# Substitutions in an antibody Fv modelled against a cupin barrel protein

Target, a Cupin 2 conserved barrel domain-containing protein from Thermodesulfobacteriota: MSEIKSVGTMQLIDNYDALKYYPTGVEGDLAPMLHGEHLSSHAMIIPPGFYPPHSHPMELLIICVKGSCDIFQGDGSVRGVMNPGSVALVPPNAEIGQEIHGPEPCQILVMVAPTVRTREEFVAMLDKASV

Starting Fv, numbered sequentially along each chain: VH: QVQLKESGPGLVQPSQTLSLTCTVSGFSLTSANINWVRQATGRGLEWMGGVLYDGDTEYNSALKSRLTITRDTSKSQVFLKMHSLQSEDTATYYCARVIKYPEQGRSVITAWGQGTTVTVSS VL: DIQMTQSPASLSASLGETVTIECRASEDISNLLAWYQQKPGKSPQLLIYNAKKLKTGVPSRFSGSGSGTQYSLKINSLQSEDVASYFCQHSIKLPWTFGGGTKLELK

The site comprised two main target segments, T24–D29 and P47–H54. Heavy-chain CDR-H1 and CDR-H2 met the first, while CDR-H3 and the light chain converged on F50 and P52 in the second. All structures and outcomes were computed, and none was confirmed experimentally. Each variant was compared with the baseline, the best design up to that point.

## 1. Heavy-chain T110M and light-chain L54N

By the model's reckoning, this variant bound more weakly than the baseline. Heavy-chain T110 had rested against target F50 and P52, and light-chain L54 against target D75. The variant could not be placed reliably, leaving its contacts unknown.

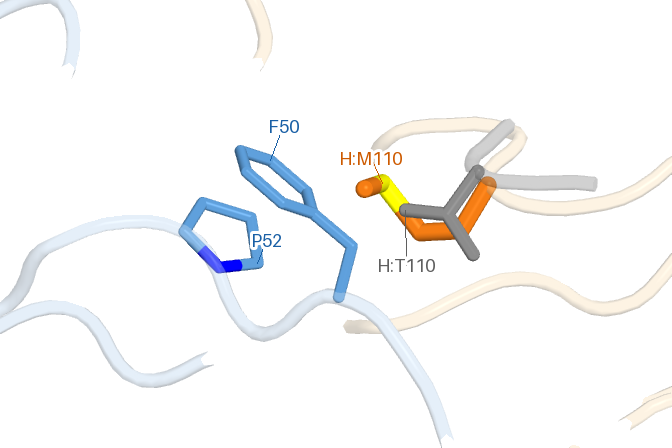
Heavy-chain T110M beside target F50 and P52, with the old side chain gray, the new one orange and target residues blue. Each close-up shows one of several predicted models, with close polar atoms joined by dashes; the text counts only contacts that most of the models share.

## 2. Heavy-chain Y53T and light-chain K55H

This variant lost much of its predicted affinity. Heavy-chain Y53 had covered target T24, G25 and A129, and light-chain K55 had lain against target F50. No dependable pose emerged, and neither substitution could be singled out.

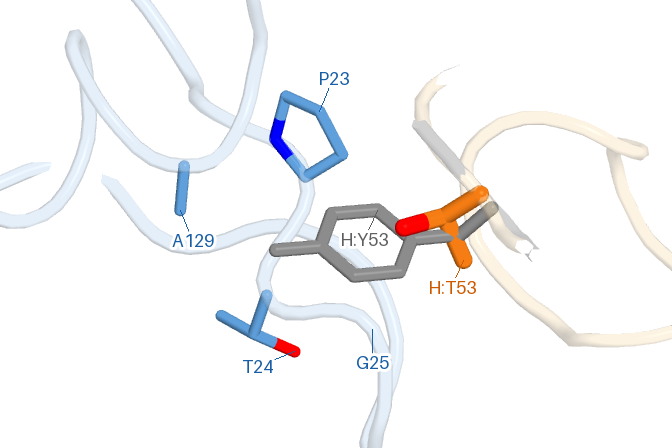
Heavy-chain Y53T, overlaid on the earlier pose, near target P23, T24, G25 and A129.

## 3. Light-chain K53S

K53S helped predicted binding and entered the baseline. This CDR-L2 lysine had formed a salt bridge with target E95, whereas serine only grazed target G74 and D75. The contacts did not explain the gain, but the bridge appeared dispensable.

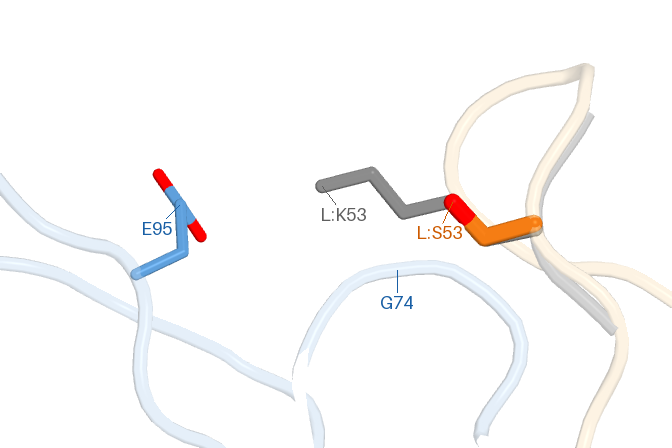
Light-chain K53S with target G74 and E95.

## 4. Heavy-chain Y53Q and D54W

Predicted binding went down. In CDR-H2, glutamine added hydrogen bonds to the target backbone at T24, G25 and G28. Tryptophan exchanged a salt bridge with target K128 for packing against P23–G25 and A129. The lost charge pair may have outweighed these additions, although neither substitution was tested alone.

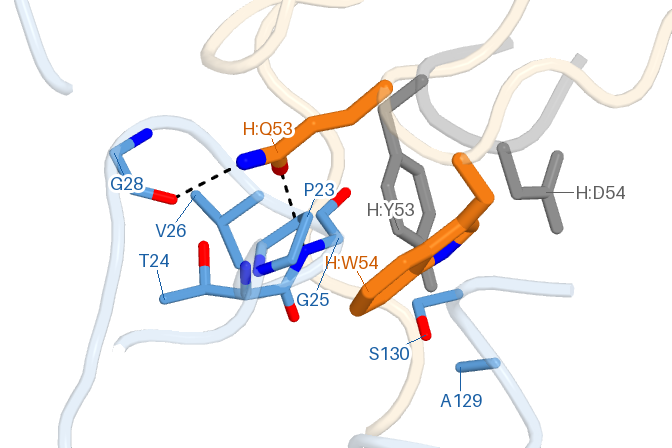
Heavy-chain Y53Q and D54W with target P23–V26, G28 and A129.

## 5. Heavy-chain T30R and V108I

The model rated this variant a stronger binder, and both substitutions were kept. In CDR-H1, arginine lay against target P23, which threonine had scarcely reached. In CDR-H3, isoleucine preserved valine's contact with target P52. Heavy-chain Y53 also gained contact with target A129. Fuller packing by either larger side chain may have contributed.

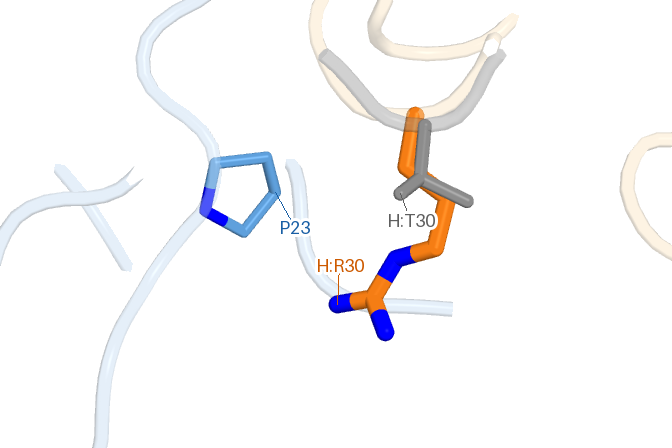
Heavy-chain T30R with target P23.

## 6. Heavy-chain N33D

The N33D variant lost predicted affinity. This CDR-H1 asparagine had hydrogen-bonded to the backbone of target G25, which aspartate merely brushed. Replacing an amide donor with a negative charge probably suited this backbone poorly.

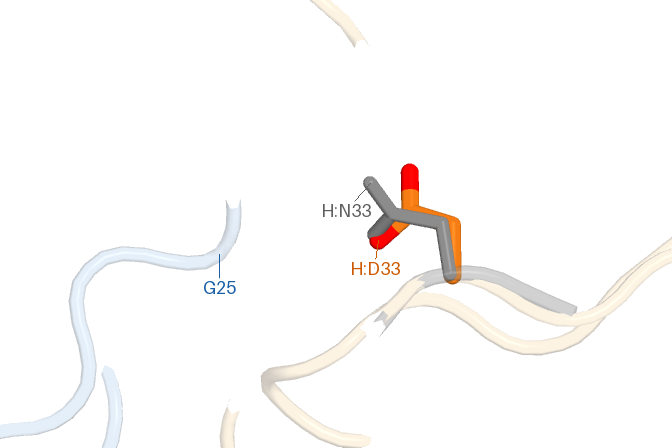
Heavy-chain N33D with target G25.

## 7. Heavy-chain S31N and Y53N

The pair improved computed binding and was carried forward. Heavy-chain N31 retained serine's hydrogen bond to target D29 and added others to the backbone of T24, G25 and G28. Heavy-chain N53 touched only target G25, giving up tyrosine's broader coverage, and several other hydrogen bonds rearranged. An amide both donates and accepts hydrogen bonds, which plausibly suited this glycine-rich loop, but the gain belonged to the pair.

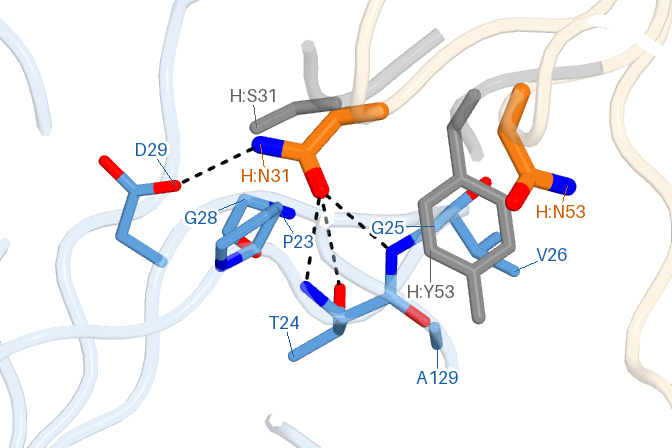
Heavy-chain S31N and Y53N with target P23–V26, G28 and D29.

## 8. Heavy-chain R30L

Predicted binding was essentially flat, and the baseline kept arginine. Leucine maintained packing against target P23 but lost the contact and backbone hydrogen bond with V131, suggesting that these added little.

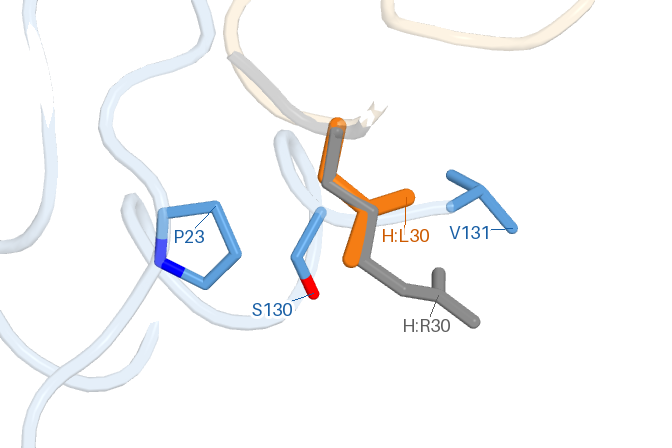
Heavy-chain R30L with target P23, S130 and V131.

## 9. Heavy-chain N31Y and P102G

This variant was modelled as a far weaker binder. Tyrosine lay against target G28, D29 and P47 in a shifted pose, and asparagine's network gave way to a backbone-to-backbone hydrogen bond with G28. CDR-H3 position 102 hardly touched the target either way, although glycine may have loosened the loop.

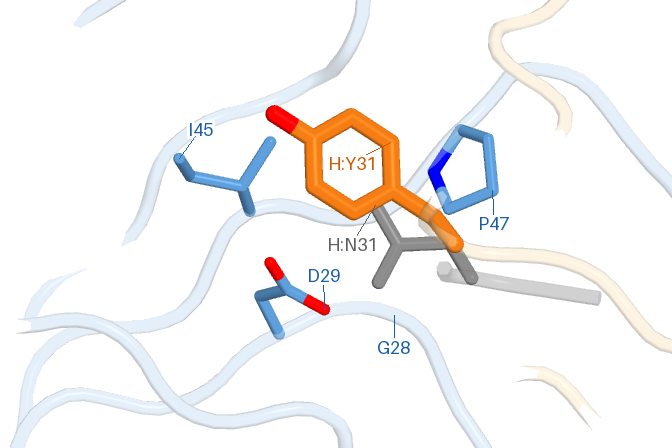
Heavy-chain N31Y near target G28, D29, I45 and P47, with the old binder overlaid on the new pose.

## 10. Heavy-chain N31S and E103I

Computed affinity fell sharply. Serine bonded to the backbone of target T24 but lacked asparagine's hydrogen bonds to G25, G28 and D29. CDR-H3 position 103 made no persistent contact before or after. The reduced network was a likely cause, though an indirect effect of E103I remained possible.

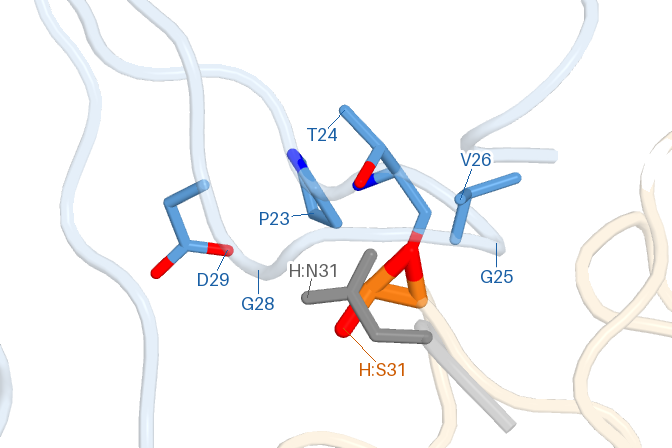
Heavy-chain N31S with target P23–V26, G28 and D29.

## 11. Heavy-chain A32K and N53S

These substitutions greatly hurt predicted binding. Where alanine had skimmed target G25, the CDR-H1 lysine reached Y51 and bonded to the backbone of V26 and E27. Serine added a backbone bond to target G25, while heavy-chain R97 lost its bond to target V26. Lysine may have competed with that arginine, crowding like charges together.

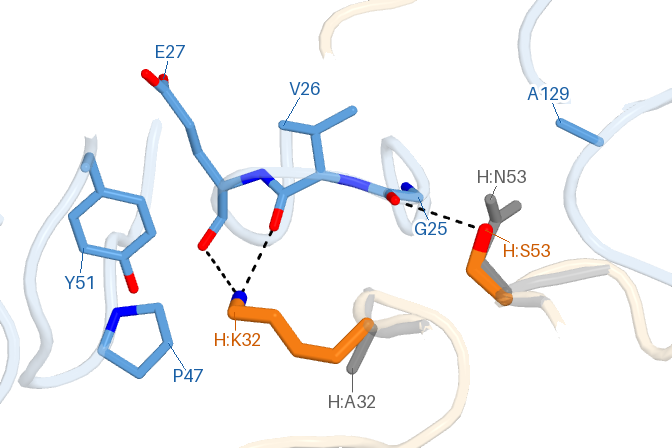
Heavy-chain A32K and N53S with target G25–E27 and Y51.

## 12. Heavy-chain Q104E and light-chain K55E

Predicted binding was down steeply. Heavy-chain Q104 had contacted target H54 and bonded to the S55 backbone, while light-chain K55 had flanked target F50. Added negative charge may have been unfavorable near target E95 and E99, but no reliable pose was available to check this.

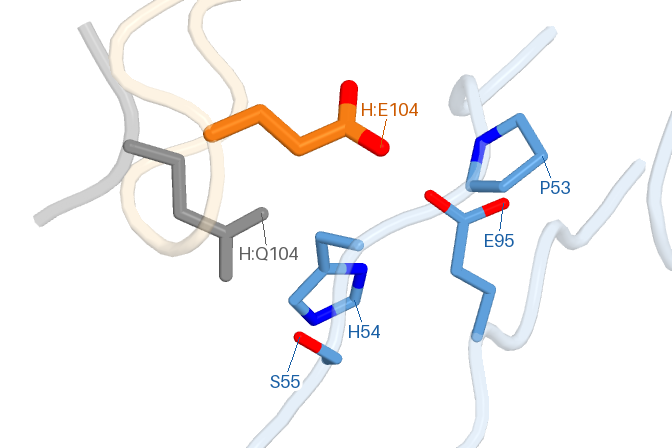
Heavy-chain Q104E, overlaid on the earlier pose, near target P53–S55 and E95.

## 13. Heavy-chain I99T and Y101F

The model judged this CDR-H3 variant a weaker binder. Threonine kept isoleucine's contact with target P52 but lost Y51. Phenylalanine preserved the ring packing and reached target Y51 but, lacking a hydroxyl, lost the hydrogen bond to E27. Either loss could have mattered.

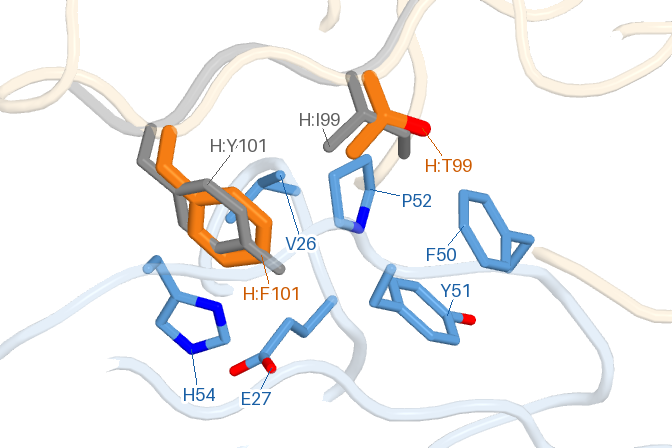
Heavy-chain I99T and Y101F with target V26, E27, Y51, P52 and H54.

## 14. Heavy-chain F27G and R97L

This variant suffered a large loss of predicted affinity. In CDR-H1, F27 had leaned on target P47, and in CDR-H3, R97 had bonded to the backbone of target V26. Removing the ring, the donor or both may have been responsible, but the resulting pose was too uncertain to interpret.

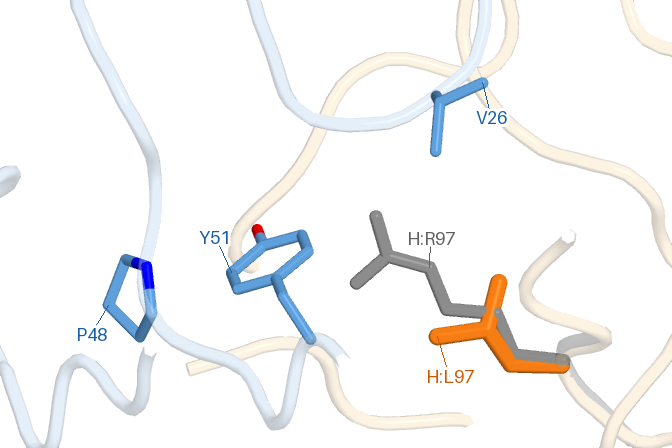
Heavy-chain R97L, overlaid on the earlier pose, near target V26, P48 and Y51.

## 15. Light-chain K55I

K55I severely hurt modelled binding. Isoleucine still touched target F50, but neighboring light-chain T56 lost its packing against target F50 and F72 while gaining a hydrogen bond to R79. The branched side chain may have disturbed the seating of CDR-L2.

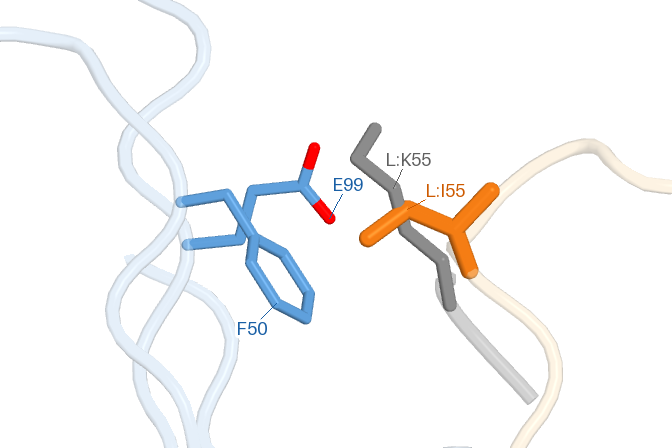
Light-chain K55I with target F50 and E99.

## 16. Heavy-chain N31F

Predicted binding was far down. Phenylalanine contacted target G28, D29 and P47 but made none of asparagine's hydrogen bonds, and heavy-chain R30 lost its packing against target P23. The resemblance to variant 9 suggested that aromatic packing could not replace the polar network.

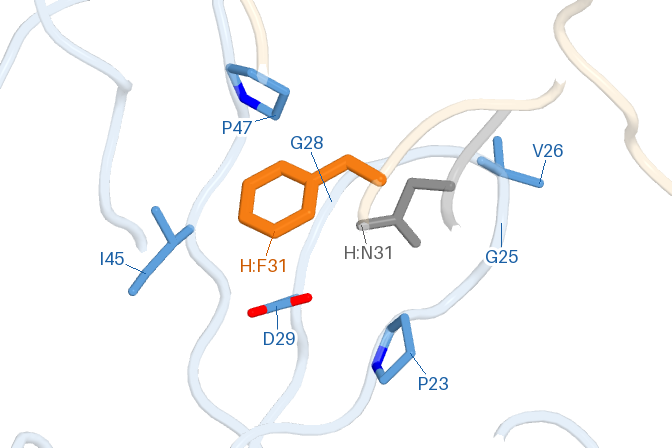
Heavy-chain N31F with target P23, G25, G28, D29 and P47.

## Final design and target preferences

The best design was variant 7, which combined heavy-chain T30R, S31N, Y53N and V108I with light-chain K53S. It was predicted to bind far better than the starting Fv, with a confidently modelled interface.

Final sequence: VH: QVQLKESGPGLVQPSQTLSLTCTVSGFSLRNANINWVRQATGRGLEWMGGVLNDGDTEYNSALKSRLTITRDTSKSQVFLKMHSLQSEDTATYYCARVIKYPEQGRSIITAWGQGTTVTVSS VL: DIQMTQSPASLSASLGETVTIECRASEDISNLLAWYQQKPGKSPQLLIYNAKSLKTGVPSRFSGSGSGTQYSLKINSLQSEDVASYFCQHSIKLPWTFGGGTKLELK

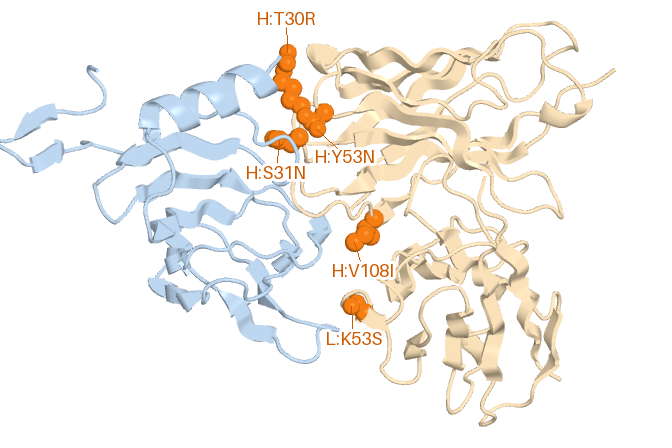
The final complex, with the target pale blue, the binder pale orange and substituted side chains as orange spheres.

Along the target's P23–D29 segment, the predictions favored compact amides, most clearly asparagine at heavy-chain position 31, with asparagine also preferred to aspartate at 33. Heavy-chain position 30 accepted either arginine or leucine against target P23. Around target F50, the predictions favored light-chain K55, whose flexible side chain apparently let adjacent T56 pack well. At light-chain position 53, serine was preferred to a salt-bridging lysine.

Evidence from paired substitutions, which was less direct, supported keeping heavy-chain F27, I99 and T110 for packing, and R97, Y101 and Q104 for hydrogen bonding. The predictions disfavored aromatics at heavy-chain position 31 and every variant that replaced light-chain K55. Variants carrying bulky residues at heavy-chain position 32 or 54 also fared worse despite new contacts, so added contact alone was a poor guide to predicted affinity.